# Editing an antibody Fv against a Zobellviridae coil containing protein

The target is the coil containing protein from unclassified Zobellviridae.

Target sequence: MNQRQLKKLLGRLESGYLDAMIERHTKAGSKPSTIAKFTDQRTKAEEYKNQLADDASHKAHLDSTRPVRLKAAATKMRNTMANQERPRKKDLNE

Starting Fv, numbered sequentially along each chain: VH: EVQLQQSGAELVKPGASVKLSCTASGFPLTKFFLHWVKQRPEQGLEWIGRIFAGSGRTKYDPKFQGKATITADTSSNAAYLQLSSLTSEDTAVYFCARALIALDYWGQGTLVTVSS VL: DIVLTQSPASLAVSLGQRATISCRASESLSGTFLNYMHWYQQKPGQPPKLLIYRASKLASGIPTRFSGSGSRTDFTLTINPVEADDVATYYCQQDYGLISAFGGGTKLEIK

This is the structural model for those sequences.
């Protein structure tokens, strides 16, 4: 486990350091193992970035709907008492 | 030598499903992102989605949610694109491509023809 | 989602002249240090081939008569001088967002 190392790699990705190292070593004809070191770090950093974005998007969705859903449900119970199934206006998308 | 070899052309009926393969050689698929790109006849490129085979994490263009499923099999060093509920709009060439900074290696493409 | 608009849709250029292809993004493709824009060449019956990555970096094996420039929302691919082998369709791609996208393409012909 090492989120601290992943955050450091993400910083190296976003600063352009990893891309520059891949470019330099590729042009120089460096050992495949040296180039692979930087490509592996870049891919791990990018996967971590994707994981953070998925987590943030999921949390934002839950946060945006929870309080509105609770308030809307309470209001609709008071106004309509509609426990019956009714088609939603958007459910008929063709 | 880095290569992506795609499966052969498919002729399928509307409503069916198809699963396309993309086999990597010269690099371990688990260490790279692999992308899928659609190109309809005489049309441009459409990004479908990507997978990181090392984690199985995927991302799709919303236009392909429910249509496309991207998977990978690390033991065979291959990725797959499954297309469901086929219609004539799915007739296209489908490319897989490896990502390093950009899409630096592409498969040869697989033609899928949906015909009644 | 970030939309890319390429212009022109088609372009006819004499051999030895300069070709200029534009790609405009609906949102900035620039981070603090990097531009997340790439250019590809595609000839009929072939897969696309990477030309330029991160807006301005020449891919391996690509002639120096290809160059890229731009930042934020406005990017340009330049081919100078144009040669017969350059007849192809050219695509820009952004990978700044979680959802990547291609431009609509620009077909280059020799007049």
């Amino acid at each position: 486990m090492n989120q601290r190392q992943l955050k450091k790699l993400l910083g190296r990705l976003e600063s352009g350091y990893l891309d520059a190292m891949i470019e330099r070593h590729t042009k120089a004809g460096s050992k495949p193992s040296t180039i692979a070191k930087f490509t592996d770090q870049r891919t791990k950093a990018e996967e971590y970035k994707n994981q953070l974005a998925d987590d943030a998007s999921h949390k934002a969705h839950l946060d945006s709907t929870r309080p509105v859903r609770l308030k809307a449900a309470a209001t609709k119970m008071r106004n309509t008492m509609a426990n019956q199934e009714r088609p939603r206006k958007k459910d008929l998308n063709e | 030598e880095v290569q992506l070899q795609q499966s052969g052309a498919e002729l399928v009926k509307p409503g069916a499903s198809v699963k396309l393969s993309c086999t990597a050689s010269g690099f371990p698929l688990t260490k790279f992102f692999l992308h899928w790109v659609k190109q309809r006849p005489e049309q441009g490129l459409e990004w479908i989605g990507r997978i990181f085979a090392g984690s199985g994490r995927t991302k799709y263009d919303p236009k392909f949610q429910g249509k496309a499923t991207i998977t990978a099999d690390t033991s065979s060093n291959a990725a797959y694109l499954q297309l469901s509920s086929l219609t004539s709009e799915d007739t296209a060439v489908y490319f897989c491509a490896r990502a390093l900074i950009a899409l630096d290696y592409w498969g040869q493409g697989t033609l899928v023809t949906v015909s009644s | 989602d970030i939309v890319l608009t390429q212009s022109p849709a088609s372009l006819a250029v004499s051999l030895g002249q300069r070709a200029t292809i534009s790609c405009r993004a609906s949102e900035s493709l620039s981070g603090t240090f990097l531009n997340y824009m790439h250019w590809y060449q595609q000839k009929p019956g072939q897969p696309p081939k990477l030309l330029i990555y991160r807006a301005s970096k020449l891919a391996s094996g690509i002639p120096t008569r290809f160059s890229g420039s731009g930042s934020r929302t406005d990017f340009t691919l330049t081919i100078n001088p144009v040669e017969a082998d350059d007849v192809a369709t050219y695509y820009c791609q952004q990978d700044y967002g979680l959802i990547s996208a291609f431009g609509g393409g620009t077909k280059l012909e020799i007049k």

All structures and binding effects here come from computed models of the complex, not from measurements.

## Round 1

Heavy-chain Phe33 to Thr and Ala99 to Lys give a predicted gain in affinity. Ala99 has no steady partner, whereas Lys99 forms a salt bridge with target Glu46, despite lying near the positive target Arg42. Thr33 gives up most of the ring's packing on target Thr43, Glu46 and Glu47. The new charge pair plausibly outweighs that cost, though neither edit is tested alone. Both enter the working design.

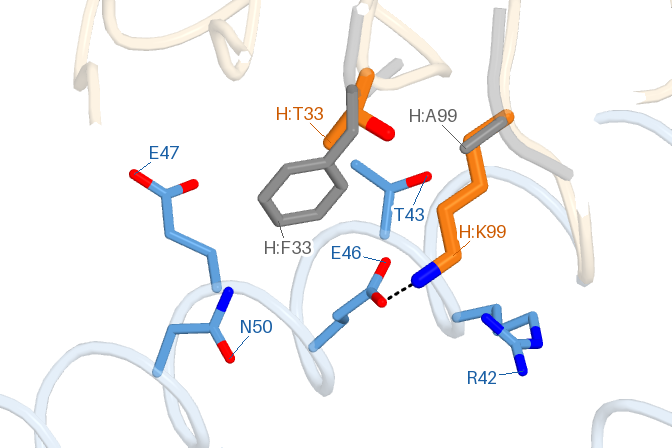
Heavy-chain Phe33 to Thr and Ala99 to Lys, with old side chains gray, new ones orange, and target residues including Arg42, Thr43 and Glu46 blue. Only one of the repeated predictions is pictured each time, with dashes for its possible hydrogen bonds; some don't hold up in repeat predictions, and the text doesn't count them.

## Round 2

With heavy-chain Arg50 to Gln and Ser55 to Arg, plus light-chain Lys57 to Tyr and Leu98 to Ala, predicted affinity is far lower. No reliable pose emerges, so the new contacts are unknown. Arginine may be too long where Ser55 hydrogen-bonds to target Glu47, but any of the edits could contribute. None is kept.

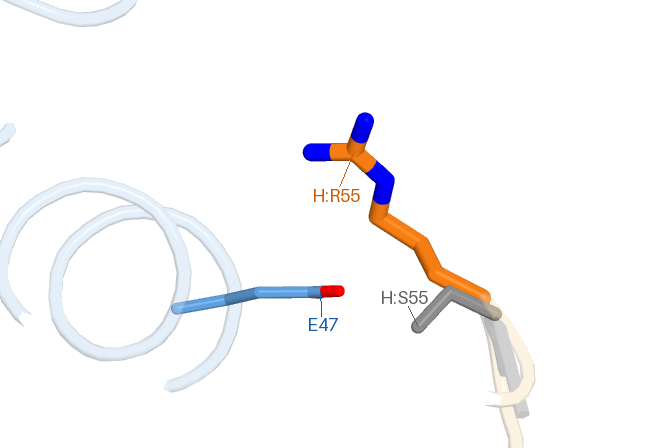
Heavy-chain Ser55 to Arg beside target Glu47, with the variant laid onto the earlier pose.

## Round 3

Heavy-chain Lys31 to Tyr, Lys99 to Arg and Leu100 to Lys, with light-chain Tyr53 to His, are expected to reduce affinity sharply. The Fv docks differently. Position 31 trades a salt bridge with target Asp40 for packing around target Leu52, position 100 leaves target Ile22 and Thr39 for Asn50, and His53 lacks the hydrogen bond to target Glu23. Arg99 still pairs with target Glu46, which apparently cannot hold the pose alone. The working design stands.

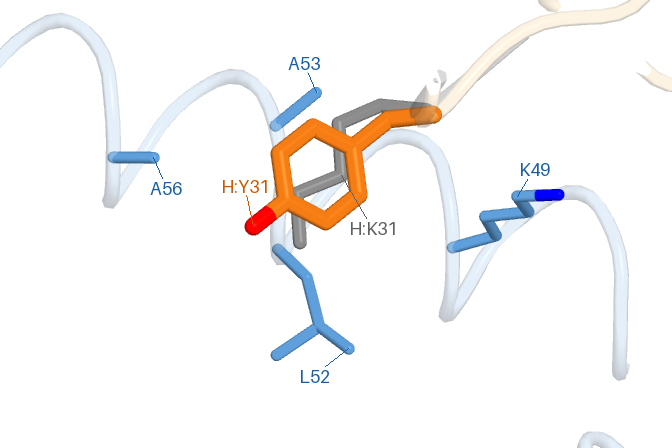
Heavy-chain Lys31 to Tyr near target Lys49, Leu52, Ala53 and Ala56, with the old binder laid onto the new pose.

## Round 4

Pairing heavy-chain Phe52 to Ser with light-chain Leu98 to Lys brings a large predicted loss. Phe52 covers target Thr43, Glu46, Glu47 and Asn50, a helical surface that serine only grazes. Lys98 gains a salt bridge with target Asp54, but hydrogen bonds to target Arg42 and Lys49 disappear elsewhere. The added charge pair seems a poor exchange for these and the ring's packing. Both edits are dropped.

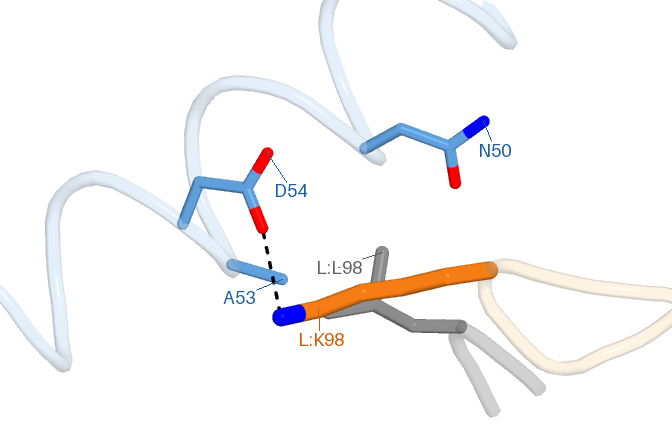
Light-chain Leu98 to Lys beside target Asn50, Ala53 and Asp54.

## Round 5

After heavy-chain Ile101 to Gly and light-chain Tyr36 to Ser, the Fv is predicted to bind much more weakly. Ile101 rests against target Asp19 and Arg42, and Tyr36 hydrogen-bonds to target Lys49. The smaller replacements probably cannot reach these partners, and glycine may loosen CDR-H3, though the pose is too uncertain to tell. Neither is retained.

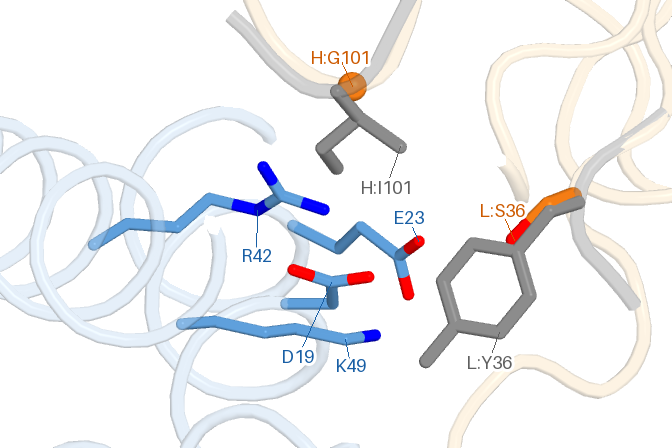
Heavy-chain Ile101 to Gly and light-chain Tyr36 to Ser, overlaid on the earlier pose with target Asp19, Glu23, Arg42 and Lys49.

## Round 6

Heavy-chain Phe32 to Ile, Phe52 to Leu, Leu100 to Ile and Ile101 to Val leave predicted affinity far lower. The original residues pack across the target, including Asp19, Ile22, Thr39 and Thr43, while the variant has no dependable placement. Every replacement is still hydrophobic, which suggests that shape matters as well as oiliness. The set is discarded.

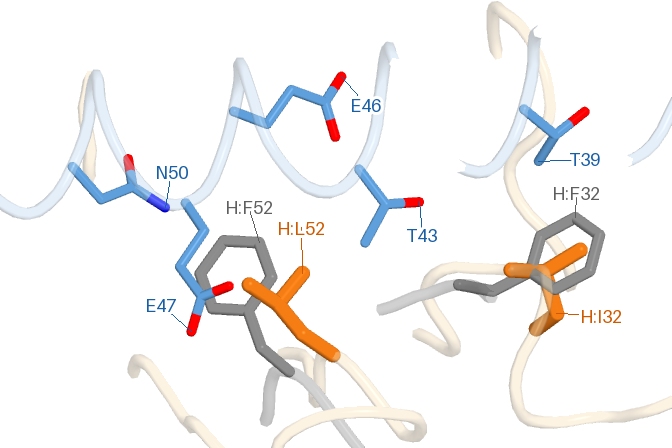
Heavy-chain Phe52 to Leu and Phe32 to Ile with target Thr39, Thr43, Glu46, Glu47 and Asn50.

## Round 7

Heavy-chain Phe52 to Thr, Lys59 to Arg and Leu100 to Arg join light-chain Leu98 to Met, for a large predicted loss. Partners swap in a different pose: Arg59 pairs with target Glu23 instead of Asp54, Arg100 takes target Asp54, and Met98 meets target Ile22, formerly covered by Leu100. With several acidic sites available, new salt bridges need not signal a better fit. The working design is unchanged.

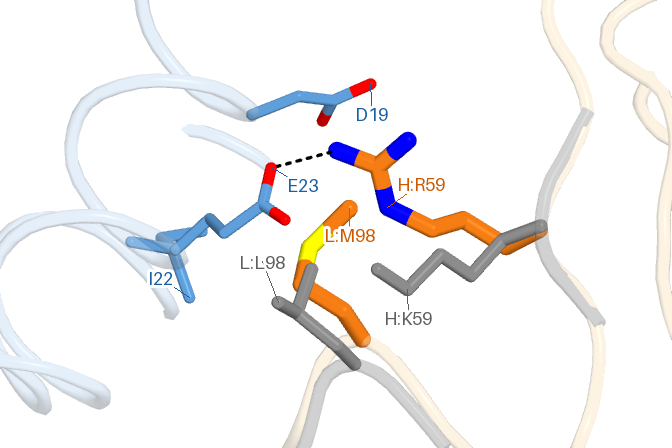
Light-chain Leu98 to Met and heavy-chain Lys59 to Arg near target Asp19, Ile22 and Glu23, with the old binder laid onto the new pose.

## Round 8

Light-chain Leu34 to Trp and Tyr53 to His are expected to reduce affinity. Trp34 keeps the packing on target loop residue Gly16 and adds a hydrogen bond to its backbone. However, the shorter His53, in the framework, loses target Glu23, and neighbouring light-chain Arg54 loses its salt bridge with target Asp19. A weaker hold on this acidic patch may explain the result. Neither edit is kept.

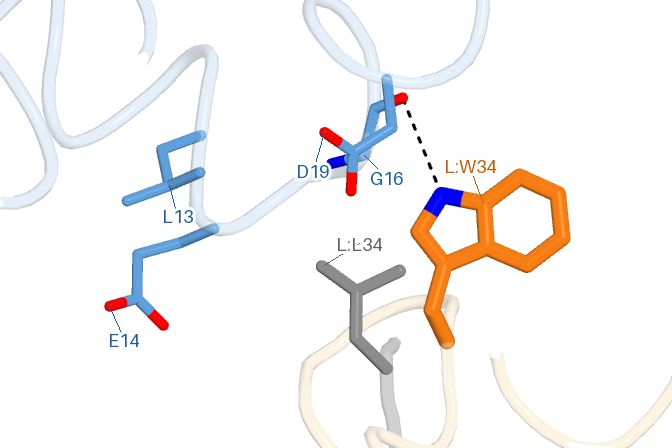
Light-chain Leu34 to Trp among target Leu13, Glu14, Gly16 and Asp19.

## Round 9

With heavy-chain Thr33 to Phe and light-chain Leu29 to Val, Gly31 to Ser and Leu98 to Arg, the Fv is predicted to bind more tightly. The restored ring covers target Thr43, Glu46 and Glu47, now alongside heavy-chain Lys99, and heavy-chain Arg57 regains a salt bridge with target Asp54.

Light-chain positions 29 and 31 have no steady target contact before or after, and Arg98 gives up leucine's packing on target Asn50, Ala53 and Asp54. The ring is the most visible explanation, but its effect is not isolated. All four edits join the working design.

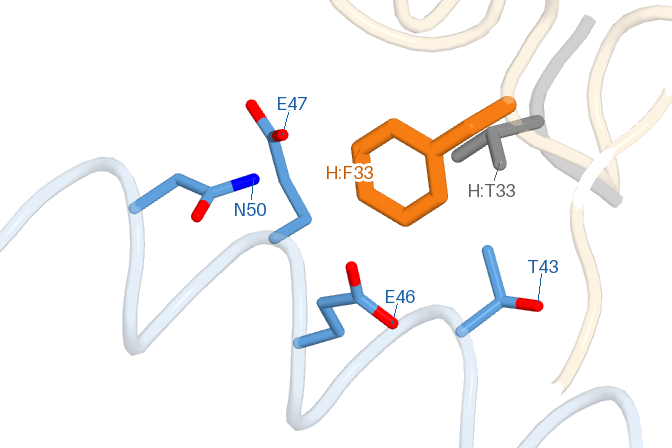
Heavy-chain Thr33 to Phe beside target Thr43, Glu46, Glu47 and Asn50.

## Round 10

Heavy-chain Phe33 to Asn, Arg57 to Asn and Lys99 to Arg, plus light-chain Leu34 to Asn, lower predicted affinity greatly. The model settles on no trustworthy pose. Neutral Asn57 cannot reproduce the salt bridges to target Glu47 and Asp54, and asparagine may poorly replace the packing of Phe33 on the target helix and Leu34 on target Gly16. Nothing carries forward.

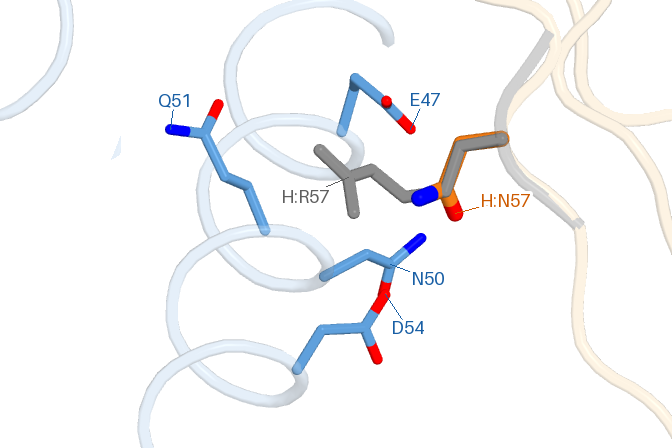
Heavy-chain Arg57 to Asn, overlaid on the earlier pose with target Glu47, Asn50, Gln51 and Asp54.

## Round 11

Combining heavy-chain Phe32 to Gln, Phe52 to Asn and Ile101 to Tyr with light-chain Tyr53 to Glu produces a steep predicted loss. The complex is not reliably modelled, so reasons are tentative. Phe52's ring leaves target Thr43 and Glu47, Tyr101 may crowd target Asp19 and Arg42, and Glu53 could repel target Glu23. The working design stays.

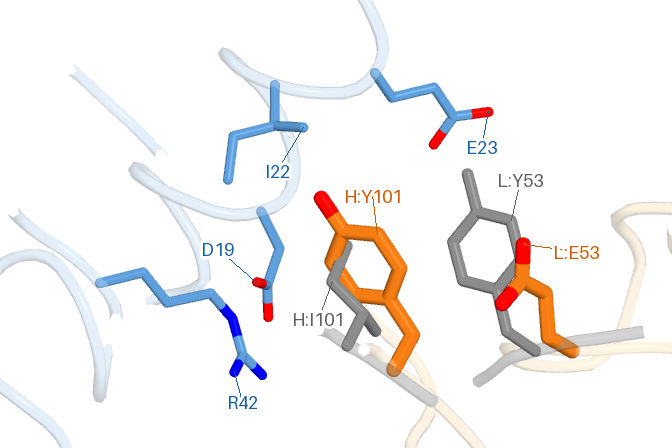
Heavy-chain Ile101 to Tyr and light-chain Tyr53 to Glu with target Asp19, Ile22, Glu23 and Arg42.

## Round 12

The edits are heavy-chain Phe33 to Val, Phe52 to Ser and Arg57 to Lys, with light-chain Arg98 to Asn. Predicted affinity is much lower. In a shifted pose, Val33 packs only on target Thr43, and Lys57, though still positive, loses both of arginine's salt bridges. Hydrogen bonds from Ser52 to target Glu47 and Asn98 to target Asp54 apparently do not compensate. The edits are set aside.

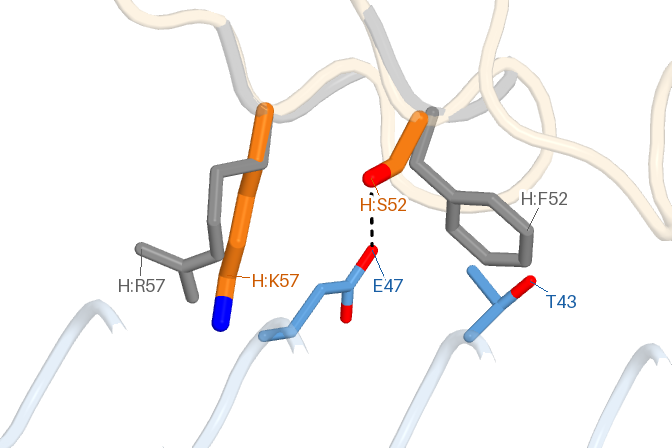
Heavy-chain Arg57 to Lys and Phe52 to Ser near target Thr43 and Glu47, with the old binder laid onto the new pose.

## Round 13

Heavy-chain Lys99 to Gly and Leu100 to Val, with light-chain Asp95 to Phe and Arg98 to Thr, are expected to reduce affinity greatly. Replacing Asp95 removes a negative charge near target Glu46, but Gly99 forfeits the salt bridge to that same residue, and Val100 may fall short of target Ile22 and Thr39. No credible pose is available to check this. None is adopted.

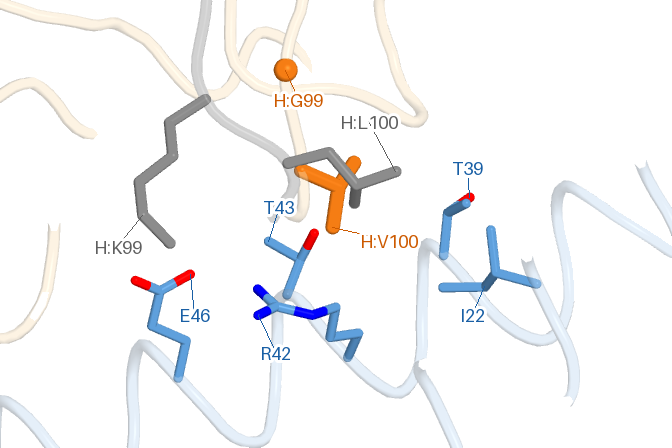
Heavy-chain Leu100 to Val and Lys99 to Gly with target Ile22, Thr39, Arg42, Thr43 and Glu46.

## Round 14

A variant with heavy-chain Phe33 to Ile, Arg50 to Gly and Leu100 to Tyr, plus light-chain Ser31 to Val, is predicted to bind far more weakly. The pose shifts, with Ile33 packing only on target Glu46 and Tyr100 keeping target Ile22 but losing Thr39. Heavy-chain Lys59 loses its salt bridge with target Asp54, while Val31 merely brushes target Glu14. Poorer central packing probably contributes, and the variant is dropped.

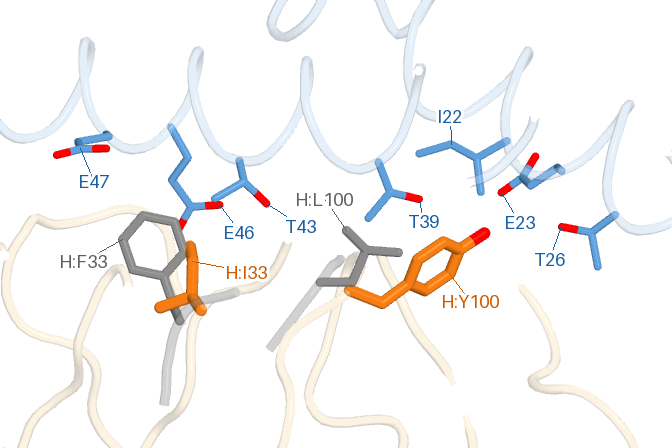
Heavy-chain Leu100 to Tyr and Phe33 to Ile with target residues including Ile22, Thr39, Thr43 and Glu46.

## Round 15

For heavy-chain Lys31 to Phe, Leu100 to Thr and Ile101 to Ser, with light-chain Phe33 to Leu, the predicted loss is large. Phe31 cannot form the salt bridge to target Asp40, and the light-chain ring against target Ser15 is gone. Small polar residues in CDR-H3 probably cover target Ile22 and Arg42 less well, although the pose is unresolved. The working design remains.

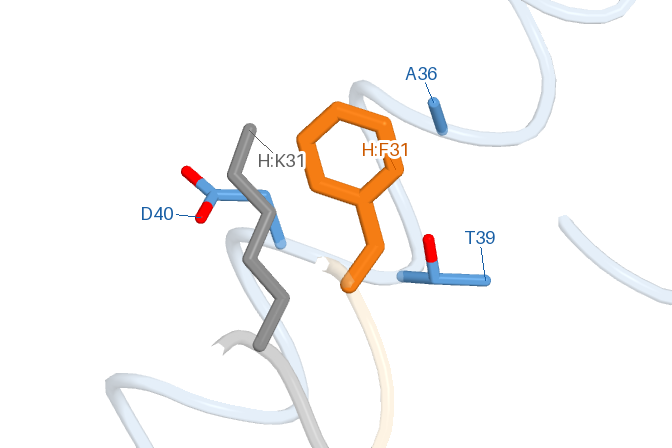
Heavy-chain Lys31 to Phe near target Ala36, Thr39 and Asp40.

## Round 16

Heavy-chain Arg50 to Pro and Leu100 to Ile lower predicted affinity. Ile100 keeps target Ile22, Thr39 and the backbone hydrogen bond to Arg42, but stops packing against that arginine. Arg50 only skims target Asn50, yet heavy-chain Lys59 loses its salt bridge with target Asp54, as in round 14. Arg50 may therefore support CDR-H2 indirectly. Neither edit is kept.

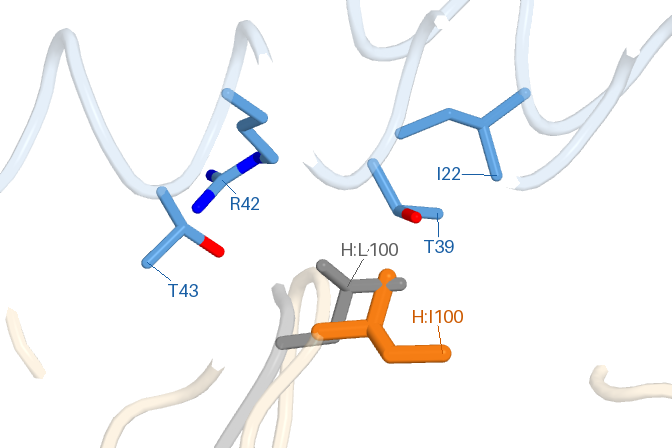
Heavy-chain Leu100 to Ile among target Ile22, Thr39, Arg42 and Thr43.

## Round 17

Heavy-chain Leu100 to Phe and light-chain Tyr36 to Asn are expected to reduce affinity sharply. Phe100 still lies against target Ile22 and Thr39 but loses both the packing and the backbone hydrogen bond with target Arg42. Asn36 loses a faint contact with target Lys49. These modest changes do not fully explain so large a drop. Both edits are discarded.

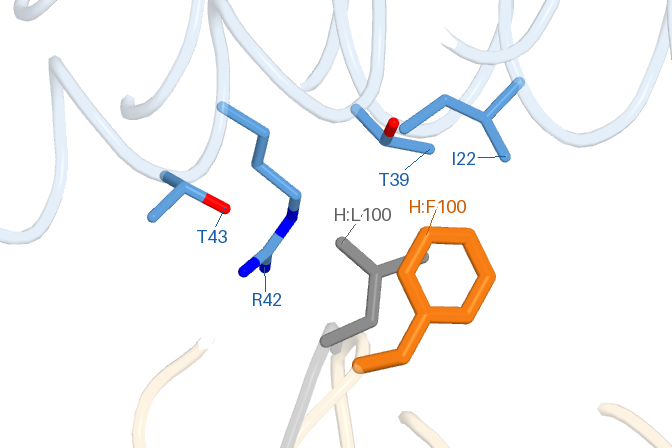
Heavy-chain Leu100 to Phe among target Ile22, Thr39, Arg42 and Thr43.

## Final design

The best design is the working design from round 9, with predicted affinity far higher than the start and a confidently modelled interface. It carries heavy-chain Ala99 to Lys and light-chain Leu29 to Val, Gly31 to Ser and Leu98 to Arg. Heavy-chain position 33 is back to its original Phe.

Final sequence: VH: EVQLQQSGAELVKPGASVKLSCTASGFPLTKFFLHWVKQRPEQGLEWIGRIFAGSGRTKYDPKFQGKATITADTSSNAAYLQLSSLTSEDTAVYFCARKLIALDYWGQGTLVTVSS VL: DIVLTQSPASLAVSLGQRATISCRASESVSSTFLNYMHWYQQKPGQPPKLLIYRASKLASGIPTRFSGSGSRTDFTLTINPVEADDVATYYCQQDYGRISAFGGGTKLEIK

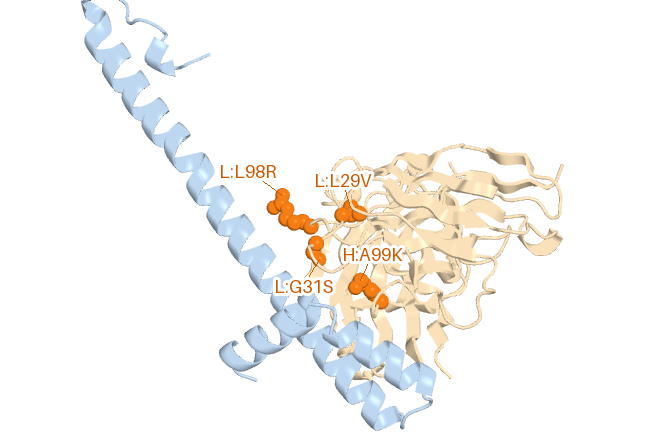
The whole final complex, with the target pale blue, the binder pale orange and side chains that differ from the start as orange spheres.

## What this target wants

The predictions favor positive side chains facing the target's acidic helices. Heavy-chain Lys31 pairs with target Asp40, Lys99 with target Glu46, Arg57 with target Glu47 and Asp54, and Lys59 with target Asp54. Light-chain Arg54 and Lys57 meet target Asp19 and Glu23, respectively.

Among these charges, they favor closely fitted hydrophobic residues. On the heavy chain, these are aromatic Phe33 and Phe52 over target Thr43 and Glu47, Leu100 against target Ile22, Thr39 and Arg42, and Ile101 against target Asp19 and Arg42. Small, polar heavy-chain Ser55 hydrogen-bonds to target Glu47, while light-chain Phe33 and Leu34 cover target Ser15 and Gly16.

Because edits always come in groups, advice on single positions is inferred. The predictions argue against shrinking heavy-chain Phe52, replacing heavy-chain Arg57, Leu100 or Ile101 even with similar residues, and trading central packing for an extra polar contact.